Scientist: The starting design is a 92-residue minibinder against TssD, a type VI secretion system tube protein from Enterobacterales.

The target sequence is: MSDIIYMRVEGRSQNLLSQNASSFASIGNKYQIGHEDECYIYHVNSSAYRDLATNIGHMSLTKLIDRATPLLSLALSNEEELNIEMSFYRHTGTQSYELYFKTIFKKAYITQQNIAMGNDSAQSDIETLMVRYGDVTHKHVTANTHGYIVWSDKQKQD

The starting binder is: GDEKVLRVFGIMMDAAERLRKRGLEASFTQSKELVDGELRLAFLLVVESPHATYKLKVFVDGSDGVEADDIVAMFRRILDVEEAVAALNHHN

Co-folded model of the target and the binder:
Amino acid sequence: MSDIIYMRVEGRSQNLLSQNASSFASIGNKYQIGHEDECYIYHVNSSAYRDLATNIGHMSLTKLIDRATPLLSLALSNEEELNIEMSFYRHTGTQSYELYFKTIFKKAYITQQNIAMGNDSAQSDIETLMVRYGDVTHKHVTANTHGYIVWSDKQKQD
Amino acid sequence: GDEKVLRVFGIMMDAAERLRKRGLEASFTQSKELVDGELRLAFLLVVESPHATYKLKVFVDGSDGVEADDIVAMFRRILDVEEAVAALNHHN
């Protein structure tokens, strides 16, 4: 079973950065019907830990190079605050997928952007982002459970 | 501001793509670096050959005159030398 992961990115300055990121004009024959305004994500690694003074949330992801890529470069450069929503779909055992998990990162900032271009058939052109975030919400949609982490140390929360 | 960032981004994309067409793995990273107490935006181009890893750093605020053609030409010369050395040492 392999998951499908989509990412919606909204920024304070650029609004919907992921607009048309999975359209045909953006990623060609890998276009995603019904998810055109989301980035296609290969992998997400999210970690959080607590120490005595500071709670820090970090996330990294790999994605197709798409229409959002130069806008994400600007978001890094301008320290643009982002809201990032990840939607996880799993294979149902037939040729269909169901949404089973969501993760929402708020007060998120891109700290590094990497673009890797390979000529090896086993490695596609990929973009890797490193993200620091203030808030995260995890929701298991099918099991109807949820949890959240708010990094409130020295920060004002809503 | 944004124009200069997008210009350097485009240069890195162009250079990386052209180096990939020559059979290399190329990547670049944008991040902010602390240099003498100031955060400066930098692009780091990394090129992998069969024999070595090569790195080129470009700070956006010092990018005037940087062109993709010059970057590609520099790496082409480096790789030509690398291949020549490998041919001389071909004993397997």
């Amino acid at each position: 079973m392999s998951d499908i992961i989509y990412m919606r990115v909204e920024g304070r300055s650029q609004n919907l950065l992921s607009q048309n990121a999975s359209s045909f004009a953006s990623i060609g024959n890998k276009y995603q019907i019904g998810h055109e305004d989301e980035c296609y994500i290969y992998h997400v690694n999210s970690s959080a830990y607590r120490d005595l003074a500071t709670n820090i949330g970090h996330m990294s992801l790999t994605k197709l190079i798409d229409r959002a890529t130069p806008l994400l470069s600007l978001a890094l450069s301008n320290e643009e605050e982002l809201n990032i929503e990840m939607s996880f779909y799993r294979h149902t055992g037939t040729q269909s997928y169901e949404l089973y998990f969501k993760t929402i990162f708020k007060k998120a900032y891109i700290t590094q952007q990497n673009i890797a271009m390979g000529n090896d058939s086993a490695q596609s052109d990929i973009e890797t982002l490193m993200v620091r975030y203030g808030d995260v919400t995890h929701k298991h949609v099918t099991a109807n459970t949820h949890g959240y982490i708010v990094w409130s140390d020295k920060q004002k929360q809503d | 501001g944004d124009e200069k960032v997008l210009r350097v981004f485009g240069i890195m994309m162009d250079a990386a793509e052209r180096l990939r067409k020559r059979g290399l793995e190329a990547s670049f990273t944008q991040s902010k670096e602390l240099v003498d107490g100031e955060l400066r935006l930098a692009f780091l181009l990394v090129v992998e050959s069969p024999h070595a890893t090569y790195k080129l750093k470009v700070f956006v605020d010092g990018s005037d005159g940087v062109e993709a053609d010059d970057i590609v030409a520099m790496f082409r010369r480096i790789l030509d030398v690398e291949e020549a050395v490998a041919a001389l040492n071909h004993h397997n």

How does it sit?

Colleague: All structures and binding changes here are computed, and none is confirmed by measurement. The binder's first strand pairs with a target strand, with backbone hydrogen bonds from binder Ala26, Phe28 and Gln30 to target Met117, Ile115 and Gln113. Its first helix lies against the target's helical Thr69, Ser73, Leu74 and Ser77 and extends to Met117. Binder Arg20 and Lys32 form salt bridges with target Asp125 and Glu79, respectively.

Scientist: Say whether Glu3 to Lys raises binding.

Colleague: It doesn't; predicted binding is flat. Neither side chain makes a lasting target contact from this spot in the first helix, so the charge reversal probably goes unfelt. The starting design remains the incumbent, our best so far.

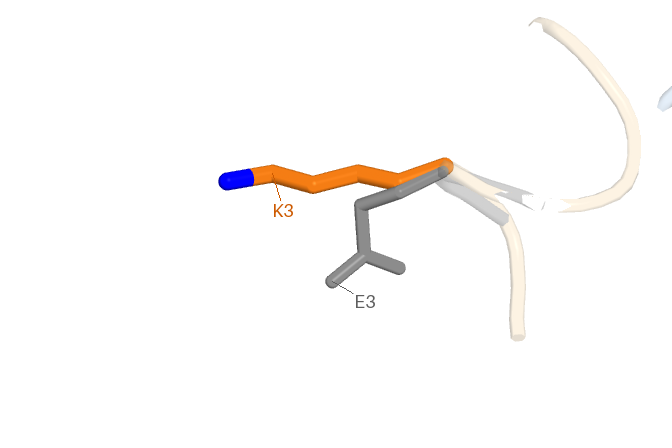
Glu3 to Lys, with no target residue near enough to draw; close-ups show old side chains in gray, new ones in orange and target residues in blue. Each close-up shows one of several predicted models, with close polar atoms joined by dashes; the discussion ignores those that don't recur across predictions.

Scientist: If Arg20 to His were the only difference from the incumbent, would binding remain the same?

Colleague: No, it is predicted to fall sharply, and the variant has no reliable docked position. The helix's arginine lies along target Met117, Gly118 and Asn119 and pairs with Asp125. Histidine, shorter and mostly neutral, probably cannot replace that salt bridge.

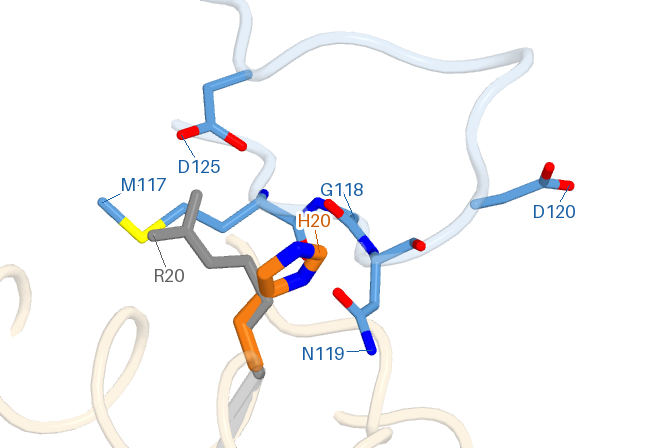
Arg20 to His, overlaid on the earlier pose, with target Met117, Gly118, Asn119 and Asp125.

Scientist: Is the Ala26 to Val variant worse at binding than the incumbent?

Colleague: No, it is predicted to be better, and becomes the incumbent. The backbone bond to target Met117 persists. Elsewhere, binder Leu6 gains contact with target Pro70, while binder Gln30 loses its bond to the backbone of target Ser73. Valine adds no contact itself, but its branched side chain favors strands and may steady the pairing.

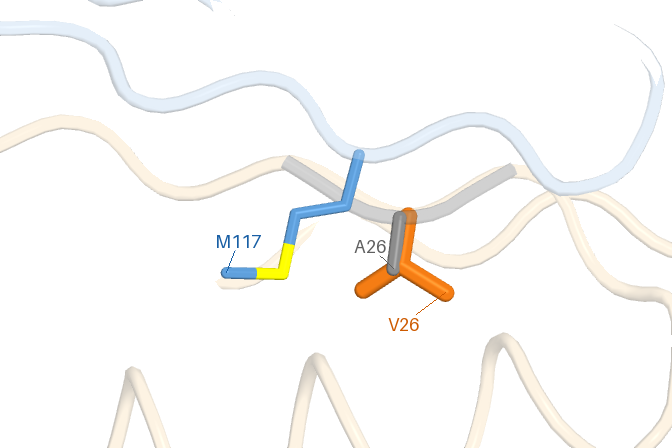
Ala26 to Val, beside target Met117.

Scientist: Up, down, or flat: binding after Val26 to Glu with Phe28 to Leu?

Colleague: Far down in the prediction, with no dependable pose. Both positions pair with the target strand, and Phe28 also rests against target Ile115. Adding charge near target Met117 and removing the ring could each hurt; this variant cannot separate them.

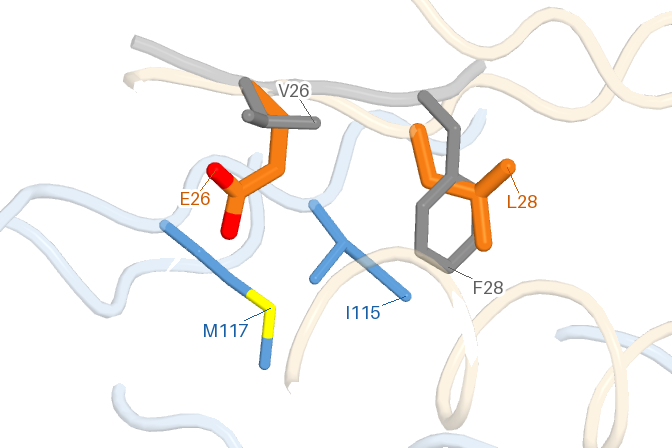
Val26 to Glu and Phe28 to Leu, with target Ile115 and Met117.

Scientist: Can I order Phe28 to Met without worrying about losing binding?

Colleague: No, predicted binding drops. Methionine keeps both the backbone bond and the packing with target Ile115, and binder Phe9 and Met13 gain contacts with target Pro70 and Ile115, respectively. Those contacts don't explain the loss; perhaps a rigid ring fills the space better than a flexible chain.

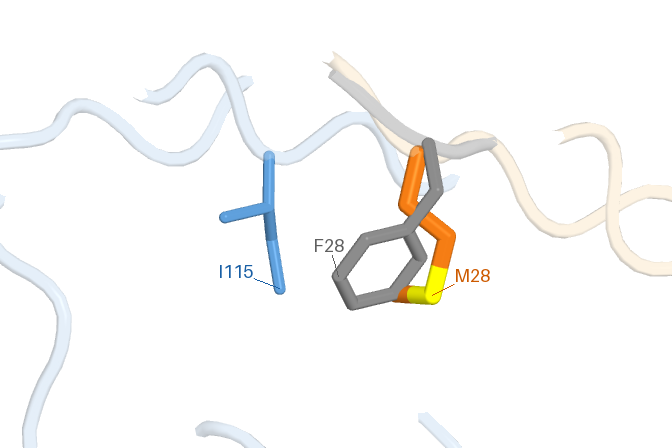
Phe28 to Met, beside target Ile115.

Scientist: Is Leu24 to Phe with Phe28 to Asp deleterious to binding?

Colleague: Yes, severely so by prediction, and the binder's placement becomes uncertain. Leu24, on the first strand, only grazes target Met117 and Asn119. I suspect the aspartate, which would put a charge against hydrophobic target Ile115, but neither mutation is isolated.

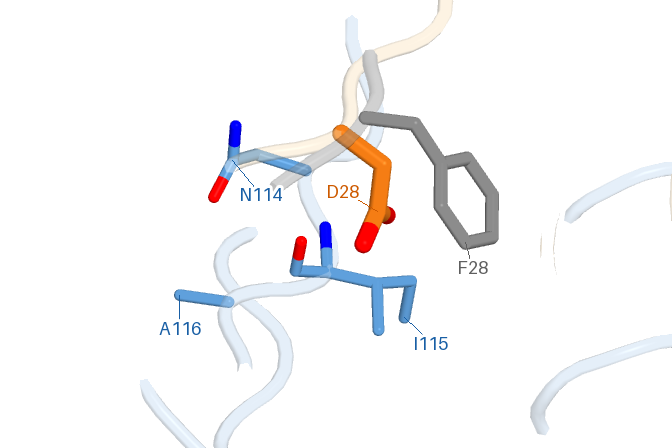
Phe28 to Asp, overlaid on the earlier pose, with target Asn114, Ile115 and Ala116.

Scientist: Say whether Gln30 to Asp raises binding.

Colleague: It doesn't; it lowers predicted binding greatly, leaving no trustworthy pose. Glutamine hydrogen-bonds to target Ser73 and Gln113 and leans on Leu76. A shorter, charged side chain is probably costly to bury between the target's helix and strand.

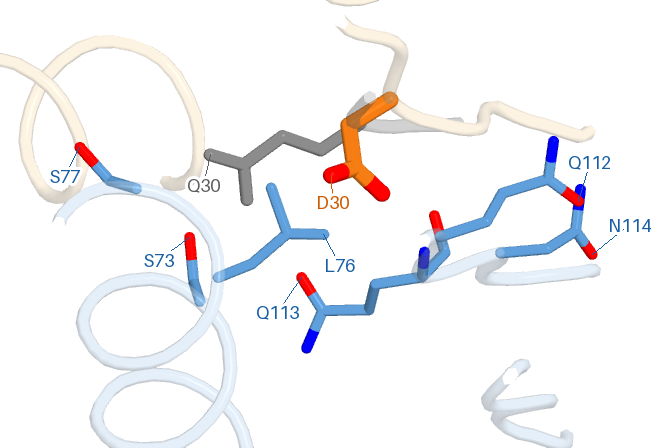
Gln30 to Asp, overlaid on the earlier pose, with target Ser73, Leu76, Ser77 and Gln113.

Scientist: If Gly23 to Val were the only difference, would binding remain the same?

Colleague: No, it is expected to increase, and this becomes the incumbent. The loop glycine hardly reaches target Asn119, whereas valine's backbone hydrogen-bonds to it. Binder Leu24 gains a backbone bond to Asn119 too, and binder Gln30 regains its bond to the backbone of target Ser73. A less flexible loop may help extend the strand pairing.

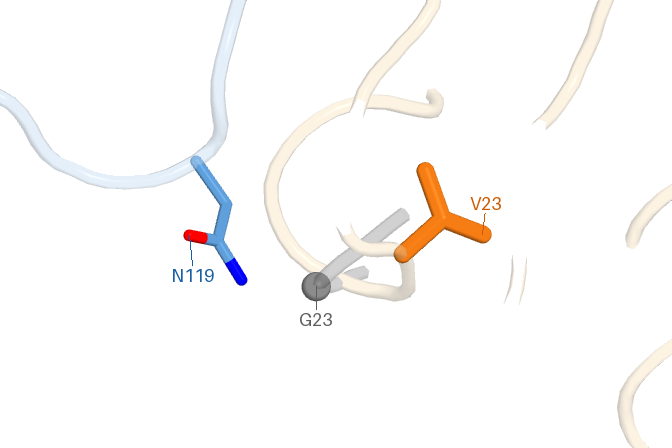
Gly23 to Val, beside target Asn119.

Scientist: Is the variant with Phe28 to Leu alone worse than the incumbent?

Colleague: Yes, it is computed to be worse. Leucine keeps the backbone bond to target Ile115 but loses the side-chain packing. Binder Met13 now touches Ile115, and binder Phe9 trades target Thr69 for Pro70. As with methionine, the helix seems to adjust around a smaller residue without making up for the ring.

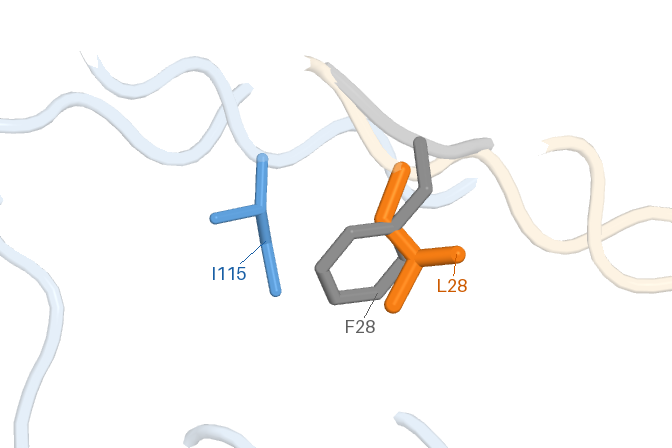
Phe28 to Leu, beside target Ile115.

Scientist: Up, down, or flat: Arg20 to Glu with Leu41 to Met?

Colleague: Steeply down, as modelled. Glutamate still touches target Met117, but loses the bond to the Gly118 backbone and faces Asp125 with a like charge. Met41, on the binder's second strand, keeps target Ser77 and adds Leu76, while binder Gln30 and Lys32 each lose a hydrogen bond. Repulsion replacing a salt bridge is the likeliest cause, though the mutations come together.

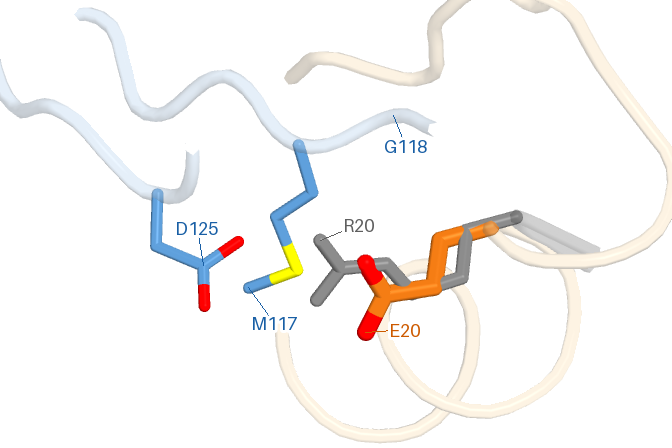
Arg20 to Glu, with target Met117, Gly118 and Asp125.

Scientist: Can I order Asp2 to Tyr with Val26 to Leu without losing binding?

Colleague: No, binding is expected to drop. Tyrosine, at the start of the helix, touches target Leu74 and Asn78 but lacks aspartate's hydrogen bond to Asn78. Leu26 keeps its backbone bond to target Met117, yet binder Ala16 loses contact with Met117 and binder Leu24 loses its bond to target Asn119. Either mutation could be responsible.

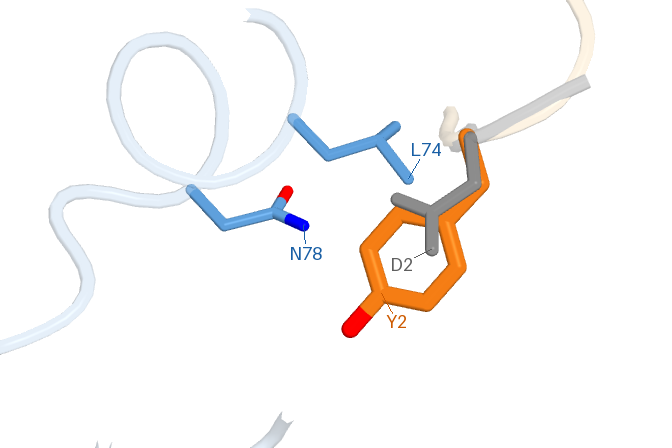
Asp2 to Tyr, with target Leu74 and Asn78.

Scientist: Is Ser27 to Asp deleterious?

Colleague: Yes, the predicted loss is large, with no convincing docked arrangement. Serine sits against target Ala116, in the middle of the paired strand. Aspartate is a poor strand former and brings charge beside a nonpolar residue, and either could disturb the pairing.

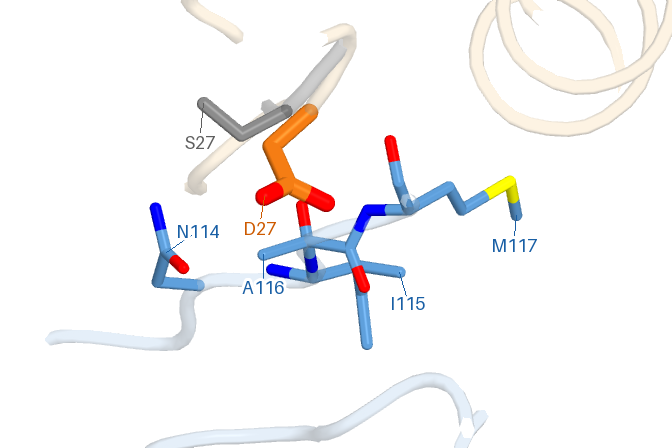
Ser27 to Asp, overlaid on the earlier pose, with target Asn114, Ile115, Ala116 and Met117.

Scientist: Say whether Arg20 to Asn with Lys32 to Leu raises binding.

Colleague: It doesn't; computed binding falls a long way. Asparagine keeps the contacts with target Met117 and Gly118 but not the salt bridge to Asp125. Leucine, further along the first strand, touches target Glu79 but gives up that salt bridge and the contacts with Ser77. Losing both charge pairs plausibly explains it, in unknown shares.

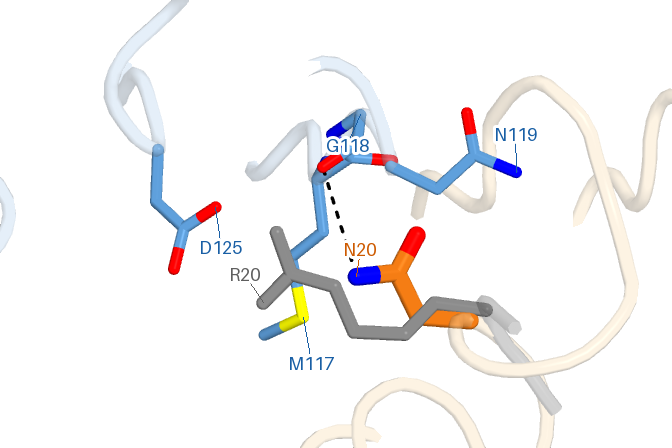
Arg20 to Asn, with target Met117, Gly118, Asn119 and Asp125.

Scientist: If Ala16 to Asn were the only difference, would binding remain the same?

Colleague: No, it is predicted to decrease heavily, and the pose is left in doubt. This helix alanine nestles against target Met117. A larger, polar side chain probably fits that hydrophobic spot badly, and asparagine also favors helices less.

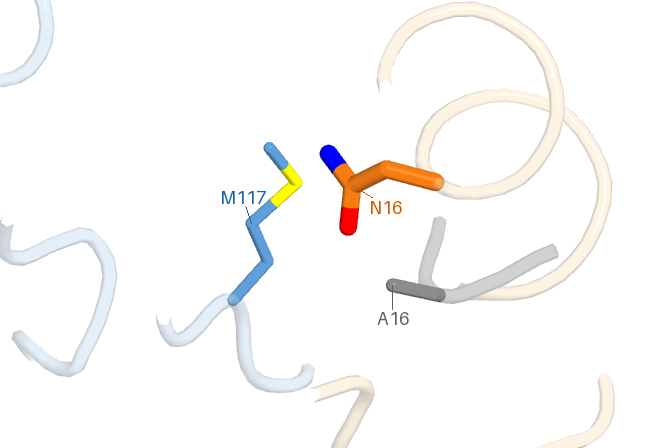
Ala16 to Asn, beside target Met117.

Scientist: Is the variant with Gln30 to Leu and Lys32 to Arg worse than the incumbent?

Colleague: No, it is modelled as better, and becomes the incumbent. Leucine gives up glutamine's side-chain hydrogen bonds but packs against target Ser73 and Leu76, keeping the backbone bond to Gln113. Arginine retains the salt bridge to target Glu79 and bonds to the backbone of Leu76 as well as Ser77. Binder Val5 and Phe9 lose touch with target Leu74 and Ser73, respectively. Hydrophobic packing and arginine's extra hydrogen-bond donors may both help; neither can claim the gain alone.

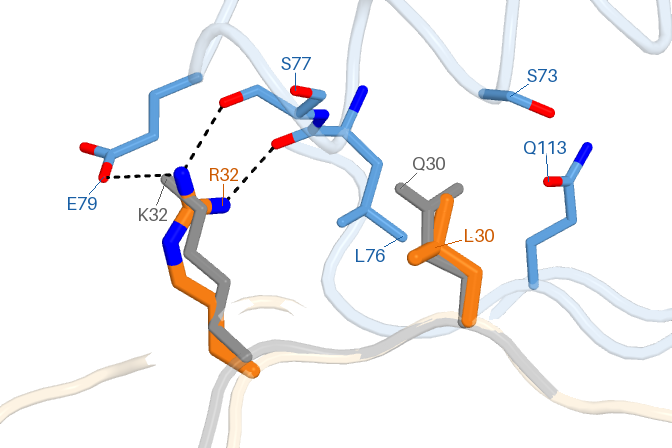
Gln30 to Leu and Lys32 to Arg, with target Ser73, Leu76, Ser77, Glu79 and Gln113.

Scientist: Up, down, or flat: Arg20 to Trp?

Colleague: Down, in the prediction. Tryptophan covers target Met117, Gly118 and Asn119 but loses the bond to the Gly118 backbone and the salt bridge to Asp125. Its bulk may partly compensate, but apparently cannot replace a long, positive side chain.

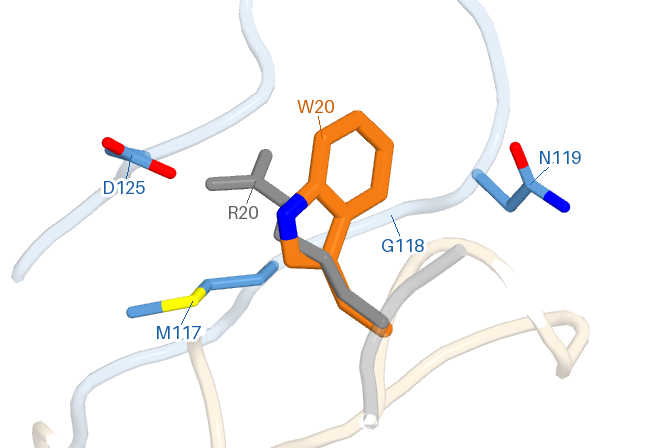
Arg20 to Trp, with target Met117, Gly118, Asn119 and Asp125.

Scientist: Can I order Leu30 to Asn without worrying?

Colleague: No, modelled binding drops. Asparagine keeps target Leu76 and adds a hydrogen bond to Gln113, but loses contact with Ser73. Binder Arg32 also loses its bond to the Leu76 backbone, though binder Val5 regains target Leu74. Together with the aspartate result, this suggests that short polar residues fill this site poorly.

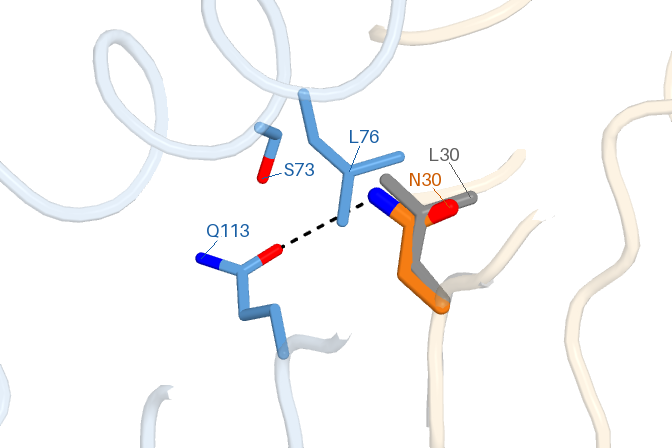
Leu30 to Asn, with target Ser73, Leu76 and Gln113.

Scientist: Is Glu17 to Arg deleterious?

Colleague: No, it is predicted to be neutral, so the incumbent stays. The mutation removes a helix charge that lies near the like-charged target Asp125, but arginine only brushes target Met117 and forms no salt bridge. The repulsion may simply be weak.

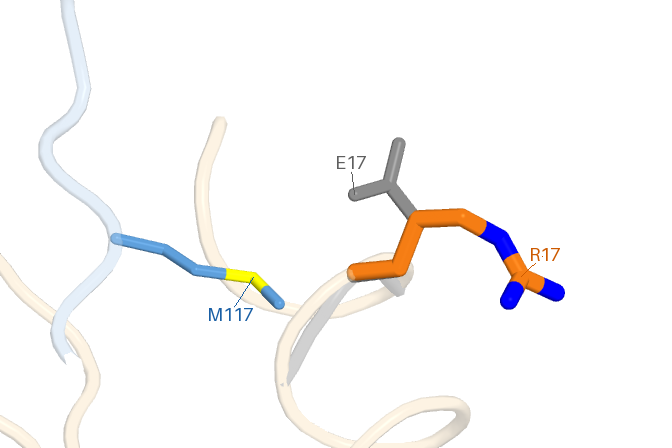
Glu17 to Arg, beside target Met117.

Scientist: Which design comes out best?

Colleague: The one carrying Gly23 to Val, Ala26 to Val, Gln30 to Leu and Lys32 to Arg. It is predicted to bind far better than the start, with a confidently modelled interface.

Its sequence is: GDEKVLRVFGIMMDAAERLRKRVLEVSFTLSRELVDGELRLAFLLVVESPHATYKLKVFVDGSDGVEADDIVAMFRRILDVEEAVAALNHHN

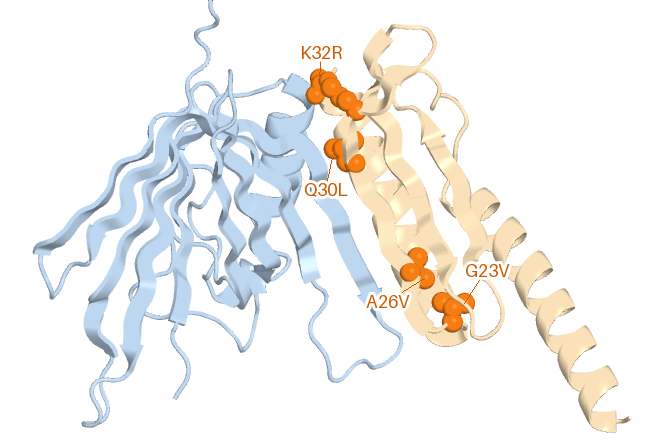
The final complex, with the target pale blue, the binder pale orange and side chains that differ from the start as orange spheres.

Scientist: What does this target want from a binder?

Colleague: The predictions favor a strand that pairs with the target's backbone from Gln113 to Asn119, supported by valines at binder positions 23 and 26. They favor hydrophobic side chains matched to their sites: phenylalanine at 28 against target Ile115, alanine at 16 against target Met117, and leucine at 30 against target Ser73 and Leu76. They also favor a long positive residue toward each end, with binder Arg20 reaching target Asp125 and binder Arg32 reaching target Glu79, though the case for Arg32 rests on paired mutations.

They disfavor acidic residues along the pairing strand, most clearly at binder positions 27 and 30, as well as asparagine at 16 or 30, smaller replacements for Phe28, and giving up Arg20. Charge reversals at binder positions 3 and 17 make little predicted difference.